# Notebook: a three-helix minibinder against a phage tail protein

The target was a phage major tail protein of the TP901-1 family, from Coriobacteriia. The site posed a mixed chemical problem. The target's helical residues between Pro166 and Glu184 offered an oily strip (Val169, Ala172, Ile176, Leu180, Met183), while its loops and strands surrounded that strip with positive charge: Lys38, Lys122, Lys128 and Arg161. A binder had to satisfy both.

Target sequence: MPEQTTGDLKVGCNFDATTAKAVHGKSIILALFAKDGKTLLAVAGQQGLSWSIEAENSETQTKDGTGDWAVRYAGVKSWSASTDGLWVPDDEGRKAIVTALKEGTPLCVGIYERTAIENGMKYVPIRKGLALVSSDELEAPSDDNATVSVEFEGTGECWCRETAQPSDVEKATISITNTLALMEG

Starting binder sequence: SLPNERRKEKMMEIANEAIELSELIASRLQQKPSPELFRQLSEFEDAIYDWKSRLRKVDVSSDEAIMAHHRELIELLRMLLRIYEKVAKHFQ

In silico complex, binder last:
């Protein structure tokens, strides 16, 4: 019993918006891995964040094959991220950001959904990638809290939850299964 | 056979691979959430991070201590694979 309209080509036409859930922005944080690769550093004082993925598609104006419509071709993809918030001077995330900027070394940056667990926080990734710190701005108004703004420029691919493939999980599972067999064996 | 220091390093690498698999499973599960399966992943994550913390402090001259960690890692990998099987069924 479908509600058929000219919008059947749009995914939203078959989607019951009354059962859809949005994720509240404050449950999402930007975090870094420390240089040891095993410590997740949430940046203290965070108020906002963004993550952008862009493509520089080109357009041709030839009339022979297109008529009145533009033809476009896929171009280079890039991504970037930013965070802003209150300045917390002794924060390990702040130290990592400033160090990475001064050294010109990349950081593993991600945005995560966080959930409390018995003895800490669980972080579920939404985006992950390797990035350089492109700017770190401290503002100190005369009668308000000091704030910081950080921008990251991605280098290489951006992992995205929406396009995570079942085959990625299957490949990793096979690797662990093989490792387990060797350990038992 | 490997020296115990090399066995410790290898076990740490395996644990890091297991944590990556757990992150992939969690990301997949966000597409069709299950509080019970997230709880099971959380238990695994707590256990393997605790195990990593204890391994960092292991007396590498003790063959018994190294072997105990090895057996514990085997059980953690089994736990993770059981969770994966449940997640795979969840998507059927």

In the starting model, helix 1 of the binder lay along much of the site, with Leu21 against Ala172, Thr173 and Ile176, and Glu23 paired with Lys128. Helix 3 added Leu77 and Tyr84, and helix 2 made fewer contacts. Structures and outcomes alike were computed, by predicting each complex and judging its interface; nothing here was measured. Every design carried several mutations at once, made on the best design so far.

## The oily strip and its flanks

Binding was evaluated for p.Ala18Lys + p.Leu24Phe + p.Tyr84His, which was predicted to hurt binding badly. The best design so far stayed the starting one. Ala18 had lightly touched the target's Ile176, Leu24 had brushed Trp159, Asp168, Val169 and Ala172, and Tyr84 had rested on Val169 and Thr173. The new model gave no trustworthy placement, so replacement contacts could not be read. Lysine's charge near oily Ile176 may have contributed.

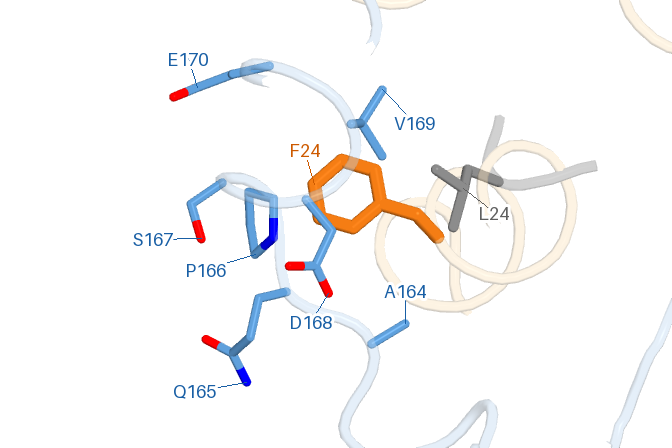
Close-up of p.Leu24Phe, laid onto the earlier design's pose, with the old side chain gray, the new one orange and target residues including Pro166, Asp168 and Val169 blue. Here and below, any dashes link polar atoms that lie close in one sampled model; the discussion ignores those that don't recur across predictions.

p.Gln31Tyr + p.Glu45Gln + p.Arg78Lys in the binder, when compared with the best design so far, produced equivalent predicted binding, and was not carried forward. On helix 3, Lys78 kept Arg78's salt bridge to the target's Glu184 and its contact with Leu180, as might be expected of two positively charged residues. On helix 1, Tyr31 still grazed Arg161 but lost Ala164. On helix 2, Gln45 touched Lys122 as lightly as Glu45 had. The pose shifted.

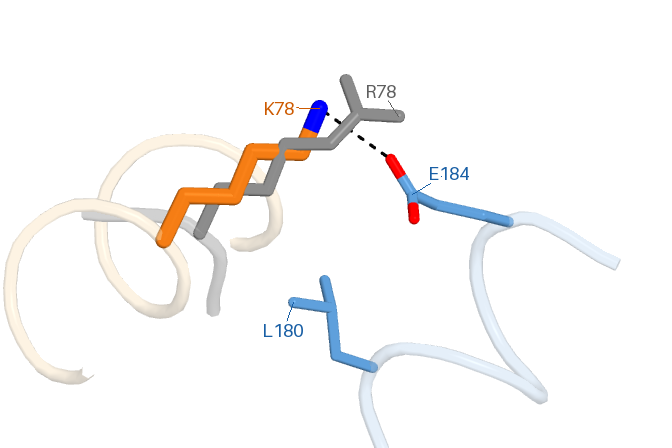
Close-up of p.Arg78Lys with the target's Leu180 and Glu184.

With p.Ser27Tyr + p.Phe38Gln + p.Leu81His engineered into this binder, the target was expected to find it a much looser partner. The starting design remained the best so far. Ser27 had sat against the target's Trp159, Phe38 had skimmed Lys122 and Val124, and Leu81 had covered Ile176 and Thr177. No dependable pose emerged for the variant. Tyrosine's bulk at position 27 is one possible reason, though the three changes were not separated.

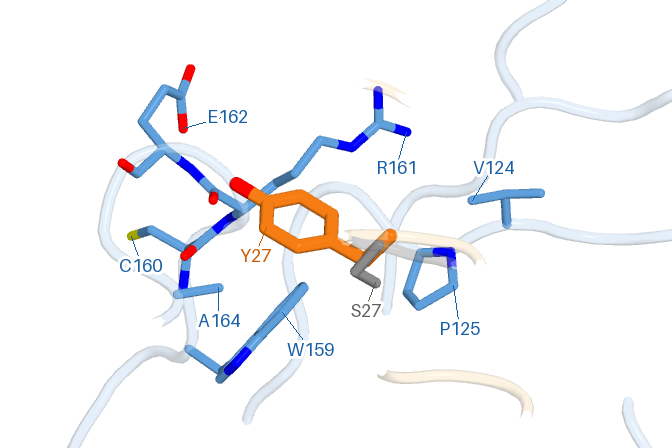
Close-up of p.Ser27Tyr, laid onto the earlier design's pose, with target residues including Trp159 and Arg161.

## Around Val169 and Thr173

Summary for p.Leu41Ser + p.His70Lys + p.Tyr84Arg: a predicted improvement, of plain size. This became the best design so far. Ser41 on helix 2 hydrogen-bonded to the target's Lys122, which Leu41 had only grazed. On helix 3, Lys70 kept His70's contact with Met183 and hydrogen bond to its backbone. Arg84 gave up Val169 but gained a hydrogen bond to Thr173. Glu23 also reached Tyr112, while Leu21, Gln30 and Arg78 each lost a contact. The added polar pairings may have helped; no single mutation can take the credit.

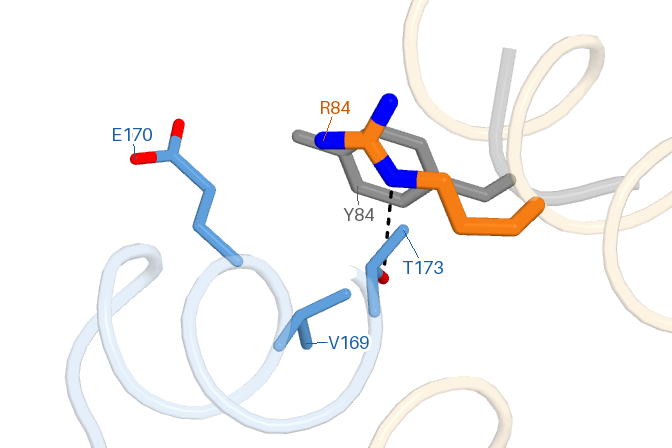
Close-up of p.Tyr84Arg with the target's Val169, Glu170 and Thr173.

The p.Leu21Tyr + p.Arg28Tyr + p.Arg84Phe variant of the binder was predicted to engage the target far less strongly than the best design so far did, so Leu21, Arg28 and Arg84 were retained. Tyr21 gained a hydrogen bond to the target's Ser175 but left Val169. Tyr28 spread from Pro166 to Ala164, Gln165 and Val169, with a hydrogen bond to Gln165's backbone. Phe84 covered Val169, Ala172 and Ile176, but its nonpolar ring could not replace Arg84's hydrogen bond to Thr173. Contacts had multiplied, so they do not explain the size of the drop.

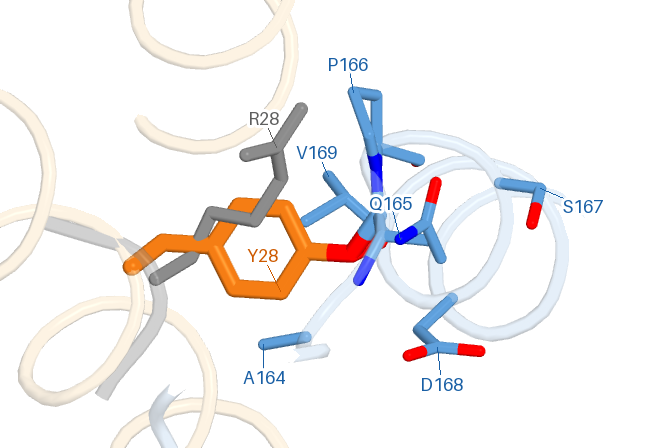
Close-up of p.Arg28Tyr, with the old binder laid onto the new pose and target residues including Ala164, Gln165 and Pro166.

Incorporating p.Arg28Tyr + p.Gln30His + p.Arg84Phe was predicted to reduce affinity sharply, and the best design so far was unchanged. Tyr28 and Phe84 made much the same contacts as before, except that Tyr28 no longer met Pro166. His30 hydrogen-bonded to the target's Arg161, where Gln30 had hydrogen-bonded to Thr115 and touched Val124. Phe84 again lacked the polar group that had paired with Thr173, a possible cost, but the trio was not taken apart.

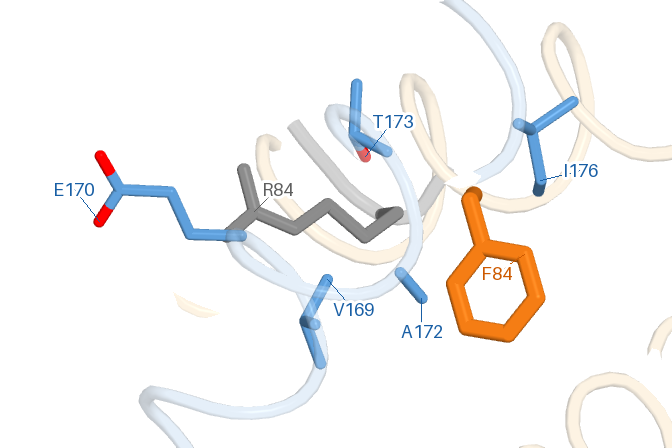
Close-up of p.Arg84Phe with target residues including Val169, Ala172 and Ile176.

## From Arg161 to Leu180

Binding was evaluated for p.Ser27Ala + p.Ile74Met + p.Leu81Lys, which was predicted to help binding by a large margin. All three mutations were carried forward in the new best design so far. Ala27 sat against the target's Arg161 instead of Trp159. Met74 kept Leu180 but left Met183 and Glu184, and Lys81 gave up Leu81's contact with Ile176. The pose shifted, bringing Glu13 to Lys38, while Glu23 lost Tyr112 and Lys128. The attraction of opposite charges at Lys38 may have helped, but the contacts do not account for so large a gain.

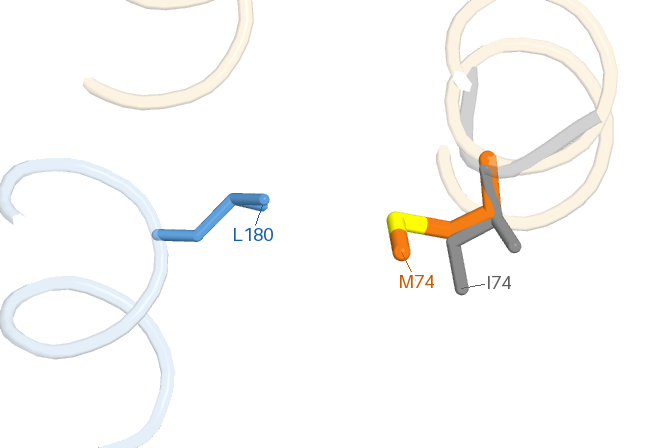
Close-up of p.Ile74Met, with the old binder laid onto the new pose and the target's Leu180.

p.Ser42Asp + p.Met74Ile + p.Arg84Phe in the binder, when compared with the best design so far, produced much looser predicted binding. Met74 and Arg84 were kept. Asp42 met the target's Ile117, where Ser42 had made no lasting contact; an acidic group beside an oily residue is a doubtful match. Ile74 exchanged Leu180 for Met183 and Glu184. Phe84 added Ala172 and Ile176 to Arg84's contact with Val169. The whole pose differed, so the loss cannot be pinned to one position.

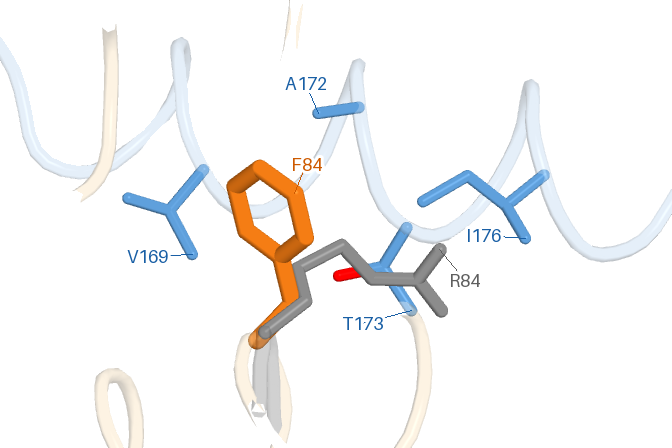
Close-up of p.Arg84Phe, with the old binder laid onto the new pose and the target's Val169, Ala172, Thr173 and Ile176.

With p.Leu21Tyr + p.Gln30His + p.Arg84Phe engineered into this binder, the target was expected to find it a much looser partner; the best design so far stood. Tyr21 again traded Val169 for Ser175, with a hydrogen bond there. His30 held Gln30's hydrogen bond to Arg161, and Phe84 covered more of the oily strip than Arg84 had. Glu23 regained Tyr112 and Lys128. In the shifted pose, however, Glu13 lost Lys38, and this missing contact between opposite charges may have mattered.

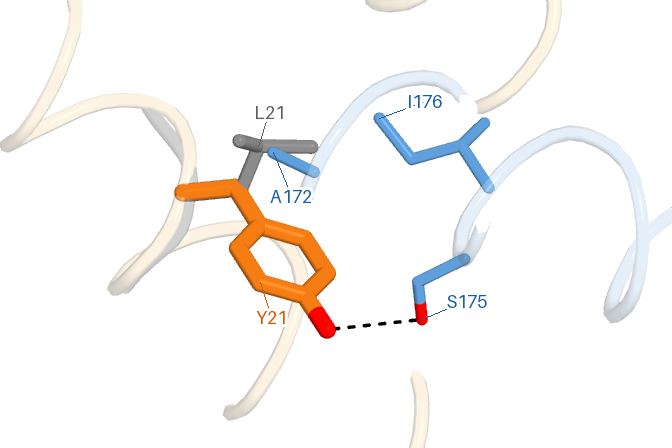
Close-up of p.Leu21Tyr, with the old binder laid onto the new pose and the target's Ala172, Ser175 and Ile176.

## The stretch from Ala164 to Pro166

Summary for p.Arg28Ala + p.Phe38Leu + p.Arg84Leu: a large predicted setback. None of it was carried forward. Arg28 had hydrogen-bonded to the backbone of the target's Ala164 and lain against Ala164, Gln165 and Pro166; Ala28 only grazed Val169, being probably too small to do that work. Leu38 added a faint touch on Lys122, and Leu84 covered Val169, Ala172 and Thr173. Glu13 again lost Lys38 as the pose shifted.

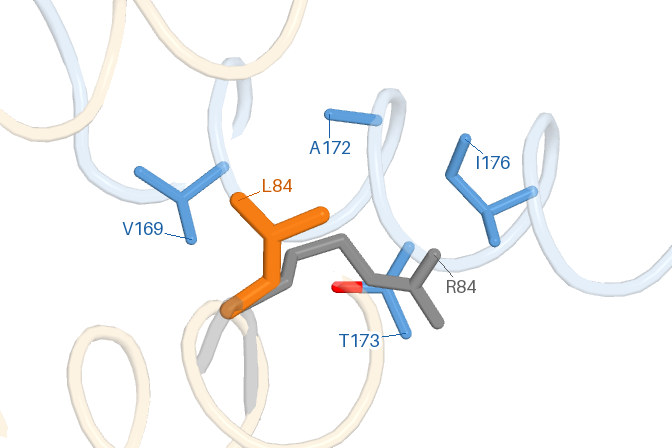
Close-up of p.Arg84Leu, with the old binder laid onto the new pose and the target's Val169, Ala172, Thr173 and Ile176.

The p.Ile14Val + p.Arg28Asn + p.Tyr49Phe variant of the binder was predicted to engage the target far less strongly than the best design so far did, which therefore stayed in place. Val14 kept the target's Thr179 and Leu180 but lost Met183. Asn28, shorter than arginine, made only glancing contacts from Ala164 to Val169 and no hydrogen bond, a plausible weakness. Phe49 left Ile117 and skimmed Gly37 and Thr39. Glu13's salt bridge to Lys38 also disappeared.

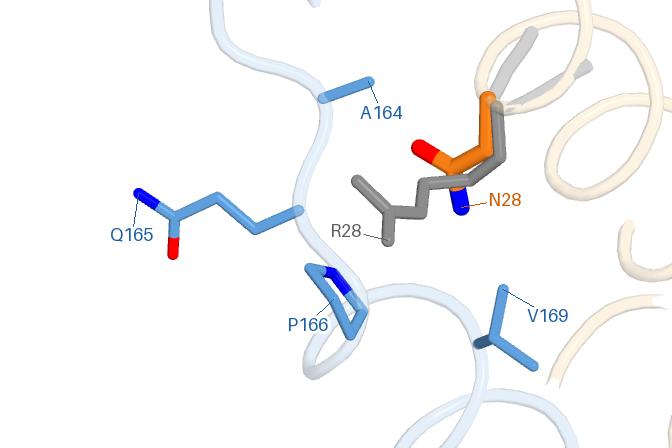
Close-up of p.Arg28Asn, with the old binder laid onto the new pose and the target's Ala164, Gln165, Pro166 and Val169.

## Arg161 and the basic strands

Incorporating p.Ala27Ser + p.Glu45Phe + p.Trp51Phe was predicted to reduce affinity sharply, and Ala27, Glu45 and Trp51 were retained. Ala27 had rested on the target's Arg161, Glu45 had formed a salt bridge with Lys122, and Trp51 had no lasting target contact. The variant's placement was too uncertain to interpret. Phenylalanine has no charge to offer Lys122, which may be part of the cause.

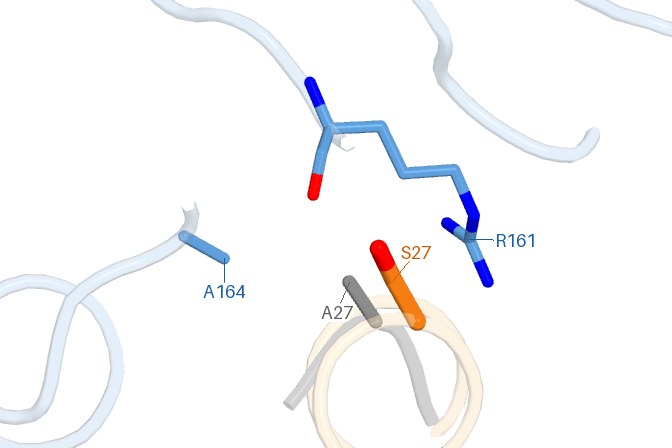
Close-up of p.Ala27Ser, laid onto the earlier design's pose, with the target's Arg161 and Ala164.

Binding was evaluated for p.Ala27Ser + p.Gln30His + p.Ala88Lys, which was predicted neither to help nor to hurt binding. The best design so far was kept. Ser27 hydrogen-bonded to the target's Arg161 and to the backbone of Pro125. His30 preserved the hydrogen bond to Arg161 and added contact with it, while position 88 met nothing before or after. Glu23 lost its salt bridge to Lys122 but hydrogen-bonded to Tyr123's backbone. These polar gains and losses may have cancelled.

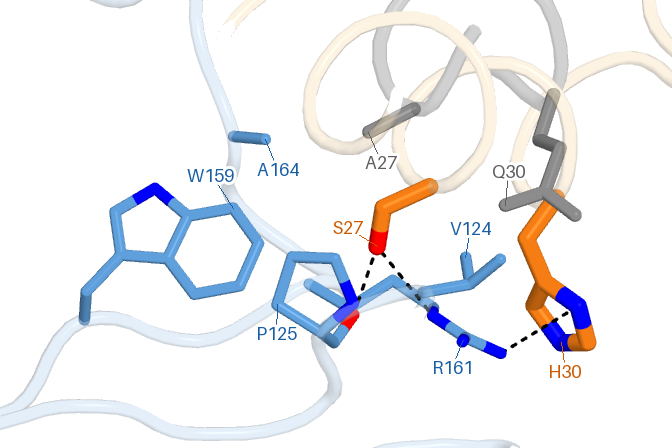
Close-up of p.Ala27Ser + p.Gln30His with target residues including Pro125, Trp159 and Arg161.

## Lys38, Ile117 and the outer lysines

p.Glu13Lys + p.Leu21Met + p.Tyr49Lys in the binder, when compared with the best design so far, produced much looser predicted binding, and was set aside. Glu13 had paired with the target's Lys38 and touched Thr179, Leu21 had covered Val169, Ala172 and Ile176, and Tyr49 had lain on Ile117. No reliable pose was returned. Lysine at position 13 would place like charges together, a likely penalty, though not an isolated one.

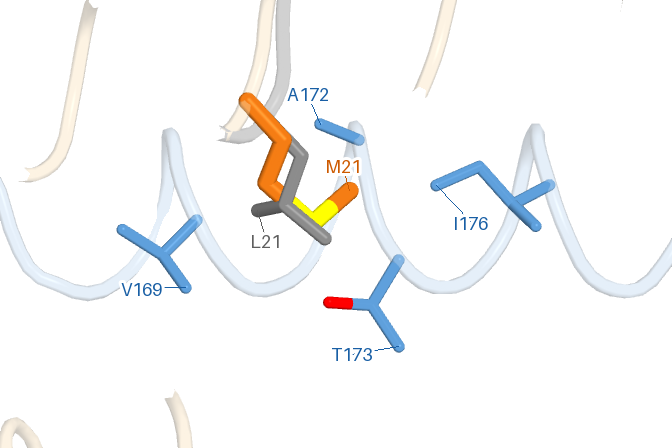
Close-up of p.Leu21Met, laid onto the earlier design's pose, with the target's Val169, Ala172, Thr173 and Ile176.

With p.Glu23Thr + p.Ile25Arg + p.Tyr49Glu engineered into this binder, the target was expected to find it a much looser partner. The best design so far held. Glu23 had bridged the target's Lys122 and Arg161 and touched Val124 and Pro125; Ile25 had met Val169, and Tyr49 Ile117. The new arrangement could not be trusted. Threonine's lack of negative charge offers one reason among three altered positions.

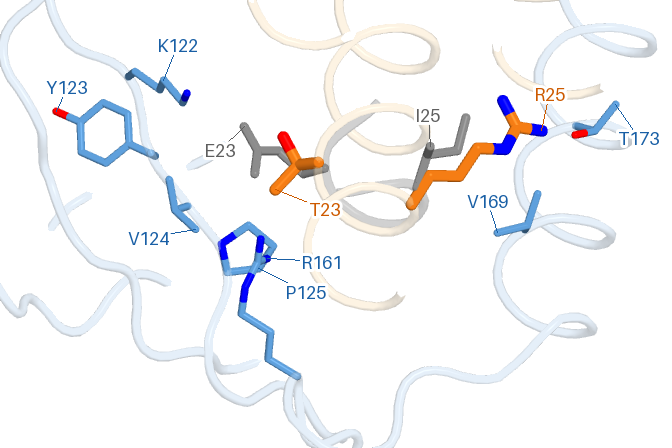
Close-up of p.Glu23Thr + p.Ile25Arg, laid onto the earlier design's pose, with target residues including Lys122, Arg161 and Val169.

Summary for p.Ala18Ile + p.Glu20Tyr + p.Glu23Lys: a large predicted setback, not carried forward. Ala18 had grazed the target's Ile176, Glu20 had formed a salt bridge with Lys128, and Glu23 had bridged Lys122 and Arg161. Again the model settled on no believable pose. Lys23 would face two positive residues, so repulsion probably contributed.

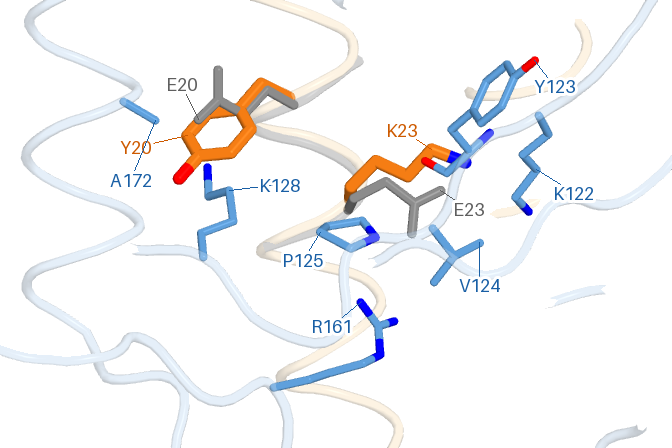
Close-up of p.Glu23Lys + p.Glu20Tyr, laid onto the earlier design's pose, with target residues including Lys122, Lys128 and Arg161.

## The assembled interface

The overall best was the design that gained Ala27, Met74 and Lys81 on top of Ser41, Lys70 and Arg84. It was predicted to bind far better than the starting binder.

Final binder sequence: SLPNERRKEKMMEIANEAIELSELIAARLQQKPSPELFRQSSEFEDAIYDWKSRLRKVDVSSDEAIMAHKRELMELLRMLKRIREKVAKHFQ

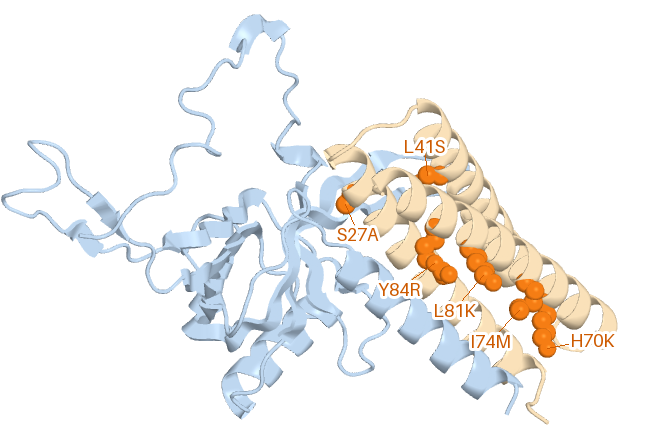
The whole final complex, with the target pale blue, the binder pale orange and the side chains that differ from the start shown as orange spheres.

## What this target wants from a binder

The predictions favor a helix 1 that is oily in the middle and acidic where it meets the target's basic residues. Leu21 suited Val169, Ala172 and Ile176; designs with tyrosine or methionine there fell sharply, always alongside other changes. Glu13, Glu20 and Glu23 answered Lys38, Lys128, and Lys122 with Arg161. Designs that removed or reversed these charges did badly, though never as single mutations.

At position 28, a long side chain able to hydrogen-bond near Ala164 looked useful: designs with tyrosine, alanine or asparagine all dropped, again in company. Position 84 favored arginine over histidine, phenylalanine or leucine in the combinations tried, even when the oily replacements touched more of the target. More contact was therefore not a reliable guide.

Some positions were forgiving. Lysine matched arginine at 78, and histidine at 30 was tolerated in one design. Serine or alanine at 27 remained unsettled, but the design with tyrosine there fared badly. Tyr49 is best left on Ile117, since designs with phenylalanine, lysine or glutamate fell. The main things to avoid are positive charge facing the target's lysines and Arg161, and trading Arg84 for an oily side chain.